# Changing an antibody Fv against a Campylobacterales rhodanese domain-containing protein

The site on this rhodanese domain-containing protein from Campylobacterales posed a mixed chemical problem. A binder had to cover aromatic side chains, accommodate both basic and acidic groups, and satisfy the backbone of a glycine-rich loop.

Target sequence: MLDLGALKSLSTEEFEQKQAEGFAVIDVRRNDEWEQYGIIEGSHKITFFDESGGYDIDKFLAAFSKIVTSKEQPFILVCAHARRTKSIGEFMSLKLNYENIYELEGGINWGWIDKGYQTINP

Starting Fv: VH: QVQLVQSGAEVKKPGASVKVSCKASGYTFRNYAYNWVRQAPGQGLEWMGEISTFFGFTYYDEKFQGRVTMTRDTSISTAYMELSRLRSDDTAVYYCARVLISDDFPFGYWGQGTTVTVSS VL: DIQMTQSPSFLSASVGDRVTITCRASQSISDGLAWYQQKPEKAPKRLIYKASTIDSGVPSRFSGSGSGTEFTLTISSLQPEDFATYYCQQAFSVFLTFGQGTKLEIK

In silico complex, binder last:
């Protein structure tokens, strides 16, 4: 069993429902990935890890907090294959006490594009 | 250049514990997660678990849950795997392998392996 | 738990042969598959990831194909240094699993 604090994994269908309910979608990929594969319409683009695996939590939170303004506000993390979002979601749950964190199962590549869903230009 | 150098061979009795180290050089240690994979004599590869250096989060394959502990010491760029309550079927070569924390496909670089022999 | 089954488990072939090793997943893993080569007393070496992307420094005679549940590693013209054991591995789940291996020996 993989228990990453408050992080919950959404199927593609559940993702669509939660987005329709107004959950903010945070795409944590890099610019080169957005340019190559596009984004899910309505996503907020906020890179967490750079190409070398580096990160700047304060910079991420400065942008993130303009979108998600309380610990109780739900949001959905998206990356390419749902590996980065597990690390980020666990961190945000256990160290930053966000309460309602979701991810897209399989990320955008496996959980969206491979299932025939469309992306838009970033 | 990138290197993962593991500690030397170990001989243990049933019921003991073993702690294998994996020292990294040539890159920024904290940007990677470290996975441990073992291989019993004449057998295939078996994944044991992962530790992320991003705040030290771990998860383990169910088979090893309760017996394995993975840790790291960022100050000396070293990952550790400890396996307790050893049995003879824990005799294997234990490998560490790194995964860039932002990468979706693991195991481009492996340590040289550490032979652990468990015999009465 | 995603089971990975390789076939054949053992393969005997000659230098110059075209060889094919198959890997089947117990459920769809999309393109979340890697192939490894392991020589005796050596750590595995990754050859292919994302089912078909050839790793840096890997000879072009190696290729991978497949998606979903069926995957193939092909060596187009076998060389003496290719005699080794080959493993597939799914990276679709955070709980990683390897195939049982295919030992490729000289005929």

All structures and outcomes here were predicted by computation, and none was measured in an experiment. Binder residues carry HC (heavy chain) or LC (light chain), and unprefixed residues belong to the target. Numbering runs sequentially along each chain. Each step was compared with the parent sequence, the best design up to then, and only improvements were carried forward.

## Step 1: LC D31Y

LC D31Y, in CDR-L1, left the modelled interface about the same. The aspartate had hydrogen-bonded to Trp110 but sat near the like charge of Asp114. Tyrosine instead hydrogen-bonded to His81 and Asn109 and packed against His81 and Trp110, apparently an even trade.

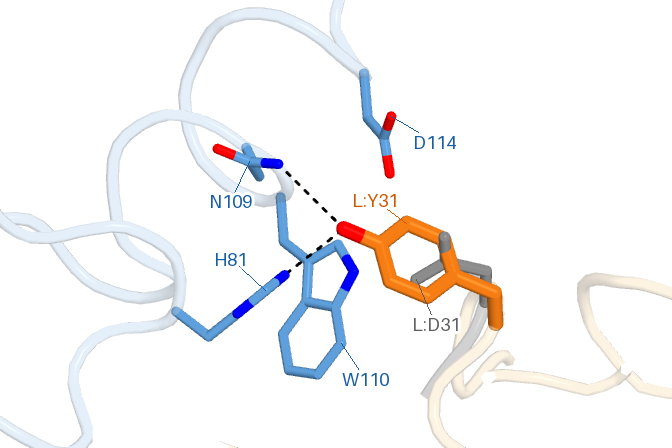
LC D31Y, with the old side chain gray, the new one orange, and target His81, Asn109, Trp110 and Asp114 blue. These views use one predicted model apiece and draw its polar contacts as dashes; the text counts only contacts that most of the models share.

## Step 2: HC F54I and LC L96D

Together, HC F54I and LC L96D made little difference to the modelled interface. In CDR-H2, isoleucine kept the packing against Phe48, Phe49, Tyr55, Ser87 and Phe91, adding a backbone hydrogen bond to Tyr55. In CDR-L3, aspartate turned a glancing contact with Arg83 into a salt bridge. However, HC Asp104 lost its backbone hydrogen bond to that arginine, perhaps offsetting the gains.

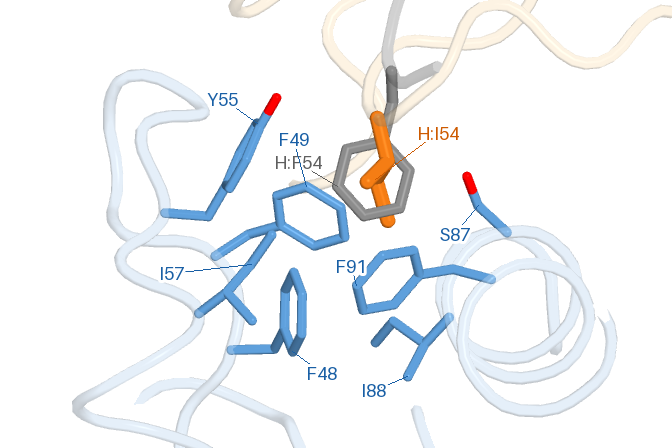
HC F54I among target Phe48, Phe49, Tyr55 and Phe91.

## Step 3: LC G32N

With LC G32N, the modelled interface deteriorated sharply. This CDR-L1 glycine had only grazed Trp110. The variant could not be placed reliably, so its contacts offered no explanation, though the position may lack room for a side chain.

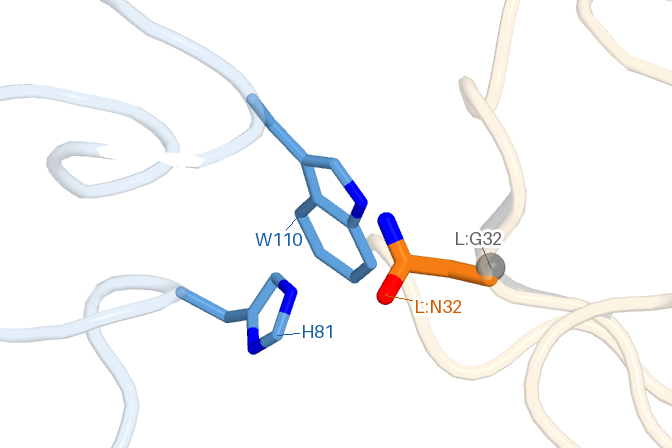
LC G32N laid onto the parent's pose, near target His81 and Trp110.

## Step 4: HC S102D

The modelled interface deteriorated with HC S102D in CDR-H3. Serine had rested against Phe49 and hydrogen-bonded to the Asp50 backbone. Aspartate exchanged these for a salt bridge with Arg30 and contact with Arg84, while HC Asp104 lost its own bridge to Arg84. The new ion pair probably did not repay those losses.

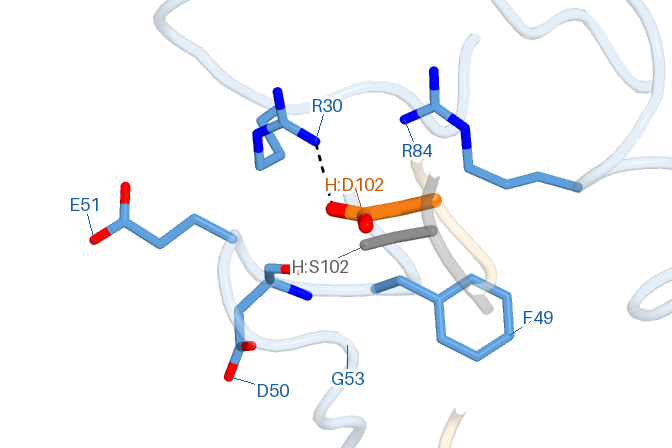
HC S102D with target Arg30, Phe49, Asp50 and Arg84.

## Step 5: LC F92Y

LC F92Y improved the modelled interface and entered the parent sequence. Both rings lay against Trp110 from CDR-L3, and the added hydroxyl showed no hydrogen bond to the target. HC Asp104 was no longer close to the like charge of Glu33, but that also happened in step 1 without benefit, so the gain remained unexplained.

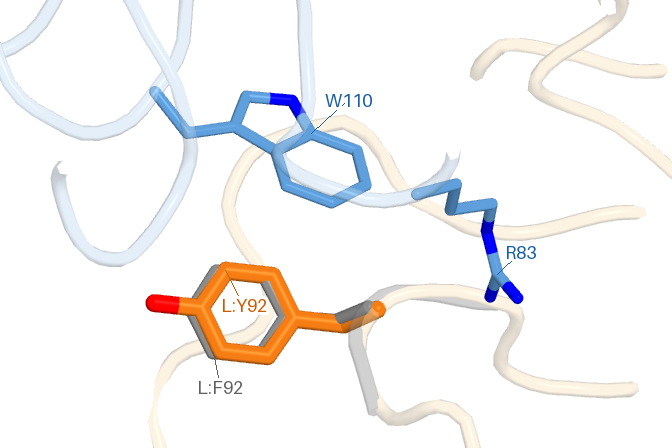
LC F92Y beside target Arg83 and Trp110.

## Step 6: HC F105V

After HC F105V, the modelled interface held level. The CDR-H3 phenylalanine had touched Trp110, whereas valine made no lasting contact, and LC Phe95 picked up Met1. The lost ring seemed dispensable, perhaps because the light chain also covered Trp110.

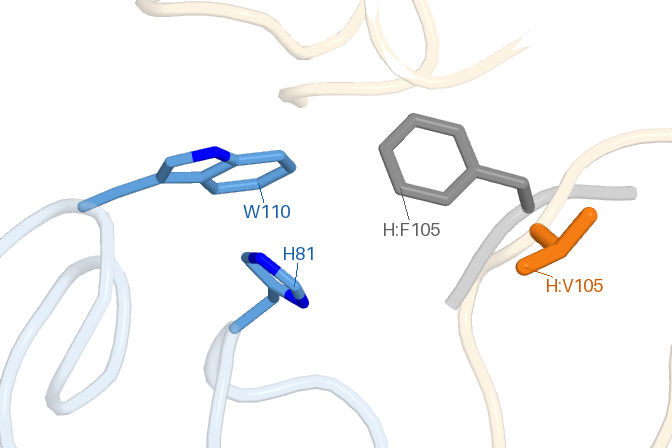
HC F105V near target His81 and Trp110.

## Step 7: HC L100T and LC F95I

Pairing HC L100T with LC F95I made the modelled interface deteriorate. The CDR-H3 leucine had brushed the loop from Glu51 to Gly53, and the CDR-L3 phenylalanine had packed against Leu2. Neither replacement stayed in contact, and HC Asn31 and HC Ser102 lost their hydrogen bonds to the Ser52 and Asp50 backbones. Either change could have been responsible.

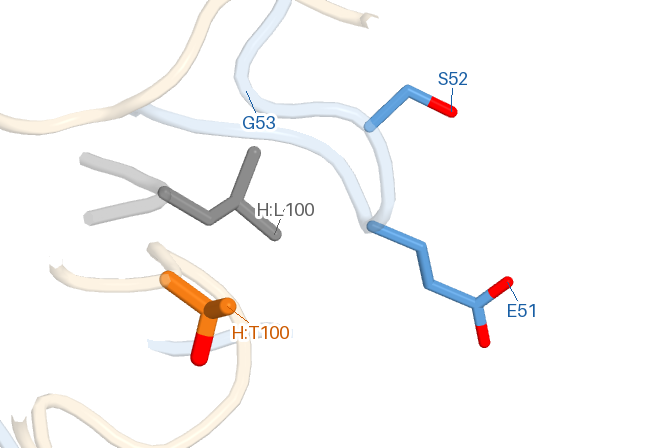
HC L100T by target Glu51, Ser52 and Gly53.

## Step 8: LC V94L

LC V94L had no clear effect on the modelled interface. The longer CDR-L3 side chain kept valine's contact with Lys86 and also reached Leu2, but this extra packing apparently counted for little.

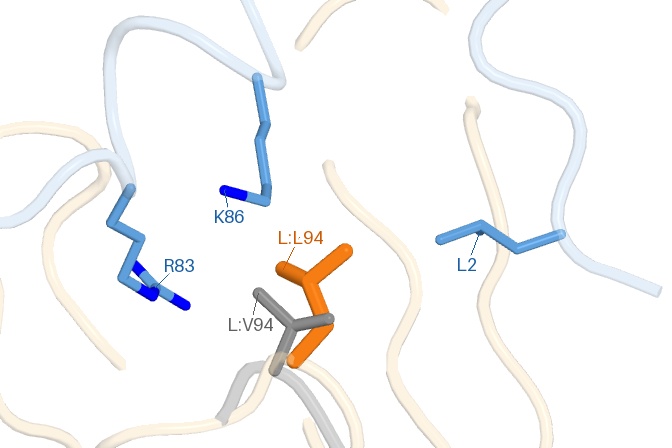
LC V94L with target Leu2, Arg83 and Lys86.

## Step 9: HC N31D and HC Y59D

When HC N31D and HC Y59D were combined, the modelled interface deteriorated. In CDR-H1, asparagine had hydrogen-bonded to the Ser52 backbone, while aspartate merely skimmed Ser52 and Gly53. The CDR-H2 aspartate kept tyrosine's contact with Leu2. HC Ser102 also lost its bond to Asp50, suggesting a looser hold on that target loop.

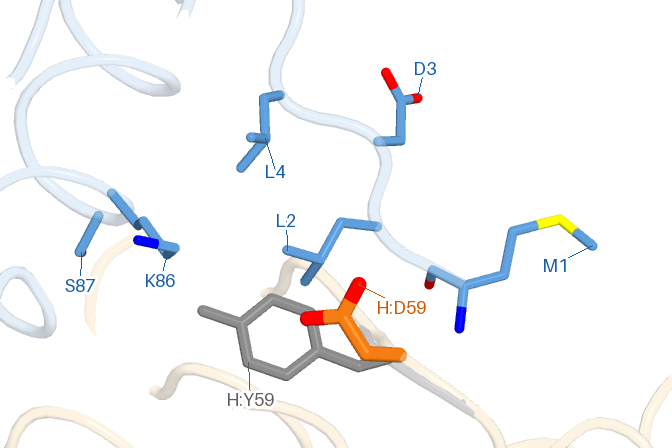
HC Y59D near target Leu2, Asp3, Leu4 and Lys86.

## Step 10: HC N31D and HC Y59L

HC N31D with HC Y59L caused the modelled interface to deteriorate. Leucine preserved the Leu2 contact, and HC Asp31 touched Gly53 but made no bond to Ser52. Unlike an amide, a carboxylate cannot donate a hydrogen bond, which may explain that loss.

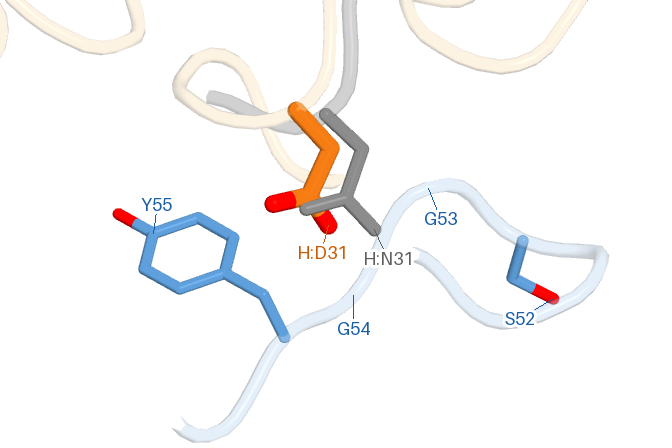
HC N31D beside the target loop from Ser52 to Tyr55.

## Step 11: HC N31T and HC Y59L

Under HC N31T and HC Y59L, the modelled interface deteriorated. Leucine still met Leu2, but threonine had no persistent target contact. Steps 9 to 11 all lost the Ser52 bond, pointing to HC Asn31, although it was never changed alone.

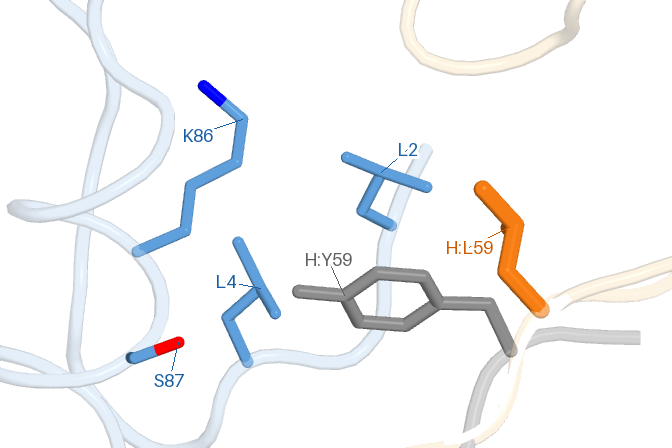
HC Y59L with target Leu2, Leu4, Lys86 and Ser87.

## Step 12: HC F55E and LC S93D

HC F55E plus LC S93D left the modelled interface essentially unchanged. The CDR-H2 glutamate lay against Phe91 as phenylalanine had. The CDR-L3 aspartate, like the parent's serine, scarcely reached Arg83 and formed no salt bridge. HC Tyr59 gained contact with Leu4 and a hydrogen bond to Glu90.

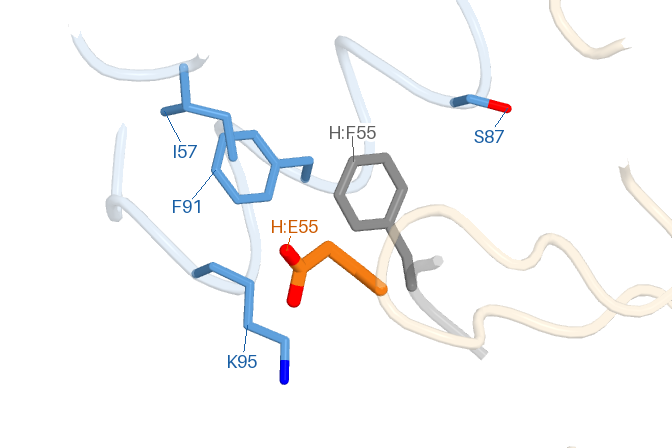
HC F55E near target Ile57, Phe91 and Lys95.

## Step 13: HC F54L and HC F55M

With HC F54L and HC F55M, the modelled interface improved, and both CDR-H2 changes joined the parent sequence. In the preceding parent's model, HC Phe54 had packed only against Tyr55, whereas leucine also reached Phe48, Phe49, Ser87 and Ile88. Methionine kept Phe91 and added Lys95.

Nearby, HC Arg30 gained a hydrogen bond to Tyr55 and HC Thr53 met Phe49, while HC Phe57 left Phe91. Flexible side chains may have fitted this hydrophobic patch better than adjacent rings, but neither change was tested separately.

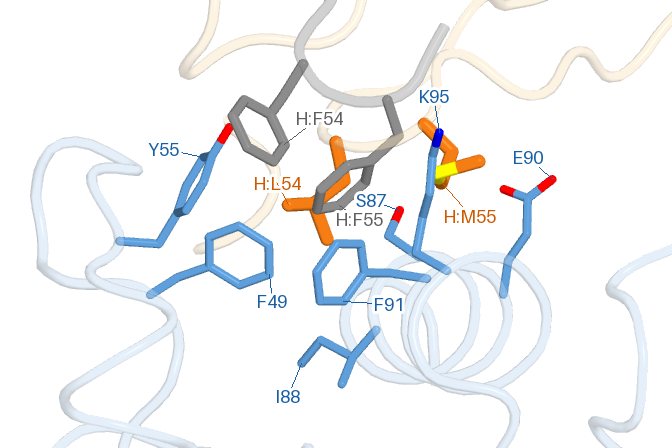
HC F54L and HC F55M among target Phe49, Tyr55, Ile88, Phe91 and Lys95.

## Step 14: HC Y59M

The modelled interface was much the same after HC Y59M. Methionine kept the Leu2 contact, though HC Met55 left Lys95 and HC Leu100 left Ser52. Tyrosine thus appeared replaceable, supporting the suspicion that steps 9 to 11 suffered from losing HC Asn31.

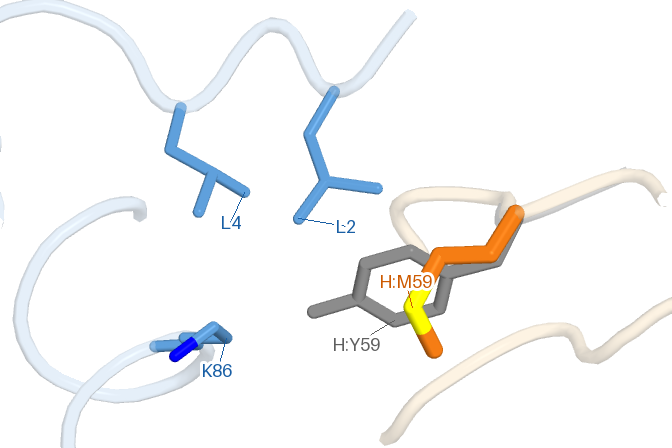
HC Y59M beside target Leu2, Leu4 and Lys86.

## Step 15: HC F57Y

HC F57Y was roughly neutral for the modelled interface. This CDR-H2 ring stayed against Glu90 and added Leu4, while HC Leu54 lost Ile88. The hydroxyl found no hydrogen-bond partner on the target.

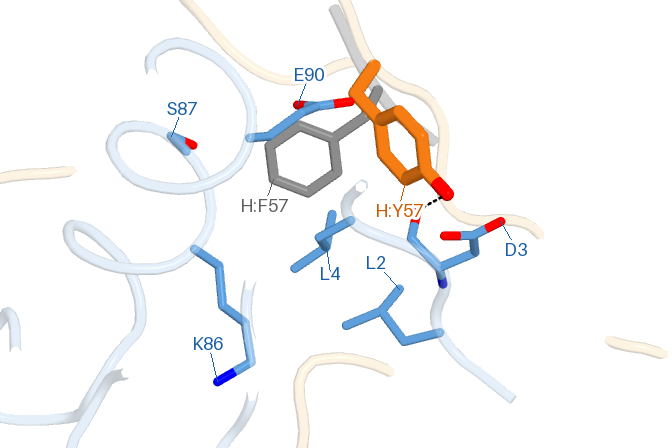
HC F57Y near target Leu4, Lys86 and Glu90.

## Step 16: HC I101S

Following HC I101S, the modelled interface deteriorated. The CDR-H3 isoleucine had spanned Phe49, Arg83 and Arg84, but serine reached only Phe49. Arginine's aliphatic stem offers nonpolar surface, and losing that packing probably outweighed new contacts by HC Tyr59 and HC Phe105.

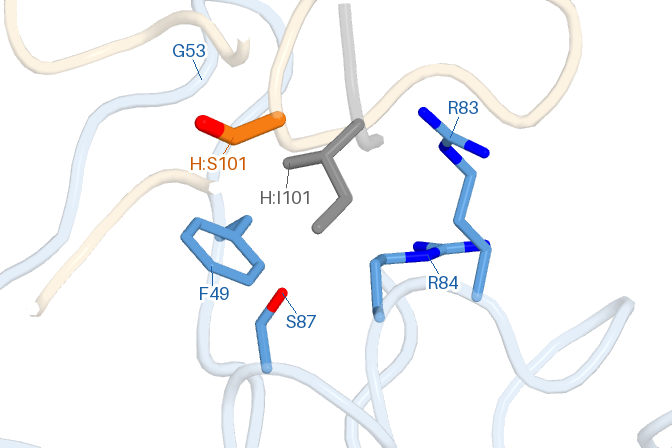
HC I101S with target Phe49, Arg83 and Arg84.

## The final design: LC F92Y, HC F54L and HC F55M

The best design came from step 13, and its modelled interface was greatly improved over the start.

Final Fv: VH: QVQLVQSGAEVKKPGASVKVSCKASGYTFRNYAYNWVRQAPGQGLEWMGEISTLMGFTYYDEKFQGRVTMTRDTSISTAYMELSRLRSDDTAVYYCARVLISDDFPFGYWGQGTTVTVSS VL: DIQMTQSPSFLSASVGDRVTITCRASQSISDGLAWYQQKPEKAPKRLIYKASTIDSGVPSRFSGSGSGTEFTLTISSLQPEDFATYYCQQAYSVFLTFGQGTKLEIK

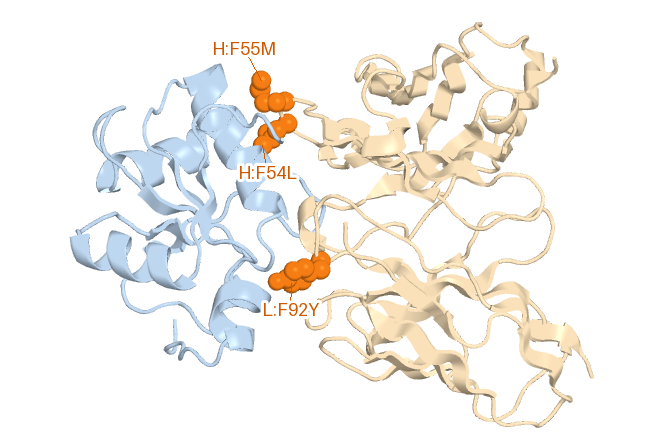
The final complex, with the target pale blue, the binder pale orange and the changed side chains as orange spheres.

## What this target wants

The predictions favored leucine and methionine together at HC 54 and 55, against the patch around Phe49, Tyr55 and Phe91. They preferred tyrosine to phenylalanine at LC 92 against Trp110, and nonpolar bulk at HC 101 across Phe49, Arg83 and Arg84. Neutral hydrogen-bonding side chains suited the target's loop backbone: HC Ser102 at Asp50 and, less certainly, HC Asn31 at Ser52. HC Asp104 paired with His81 and Arg84 but was never varied.

The predictions argued against replacing LC Gly32 with asparagine, placing an acid at HC 102, shrinking HC Ile101, or trimming HC Leu100 and LC Phe95 together. The single changes at LC 31 and 94 and HC 57, 59 and 105 were tolerated without benefit. Neither step that added a salt bridge improved the modelled interface, so existing packing and backbone hydrogen bonds appeared worth protecting first.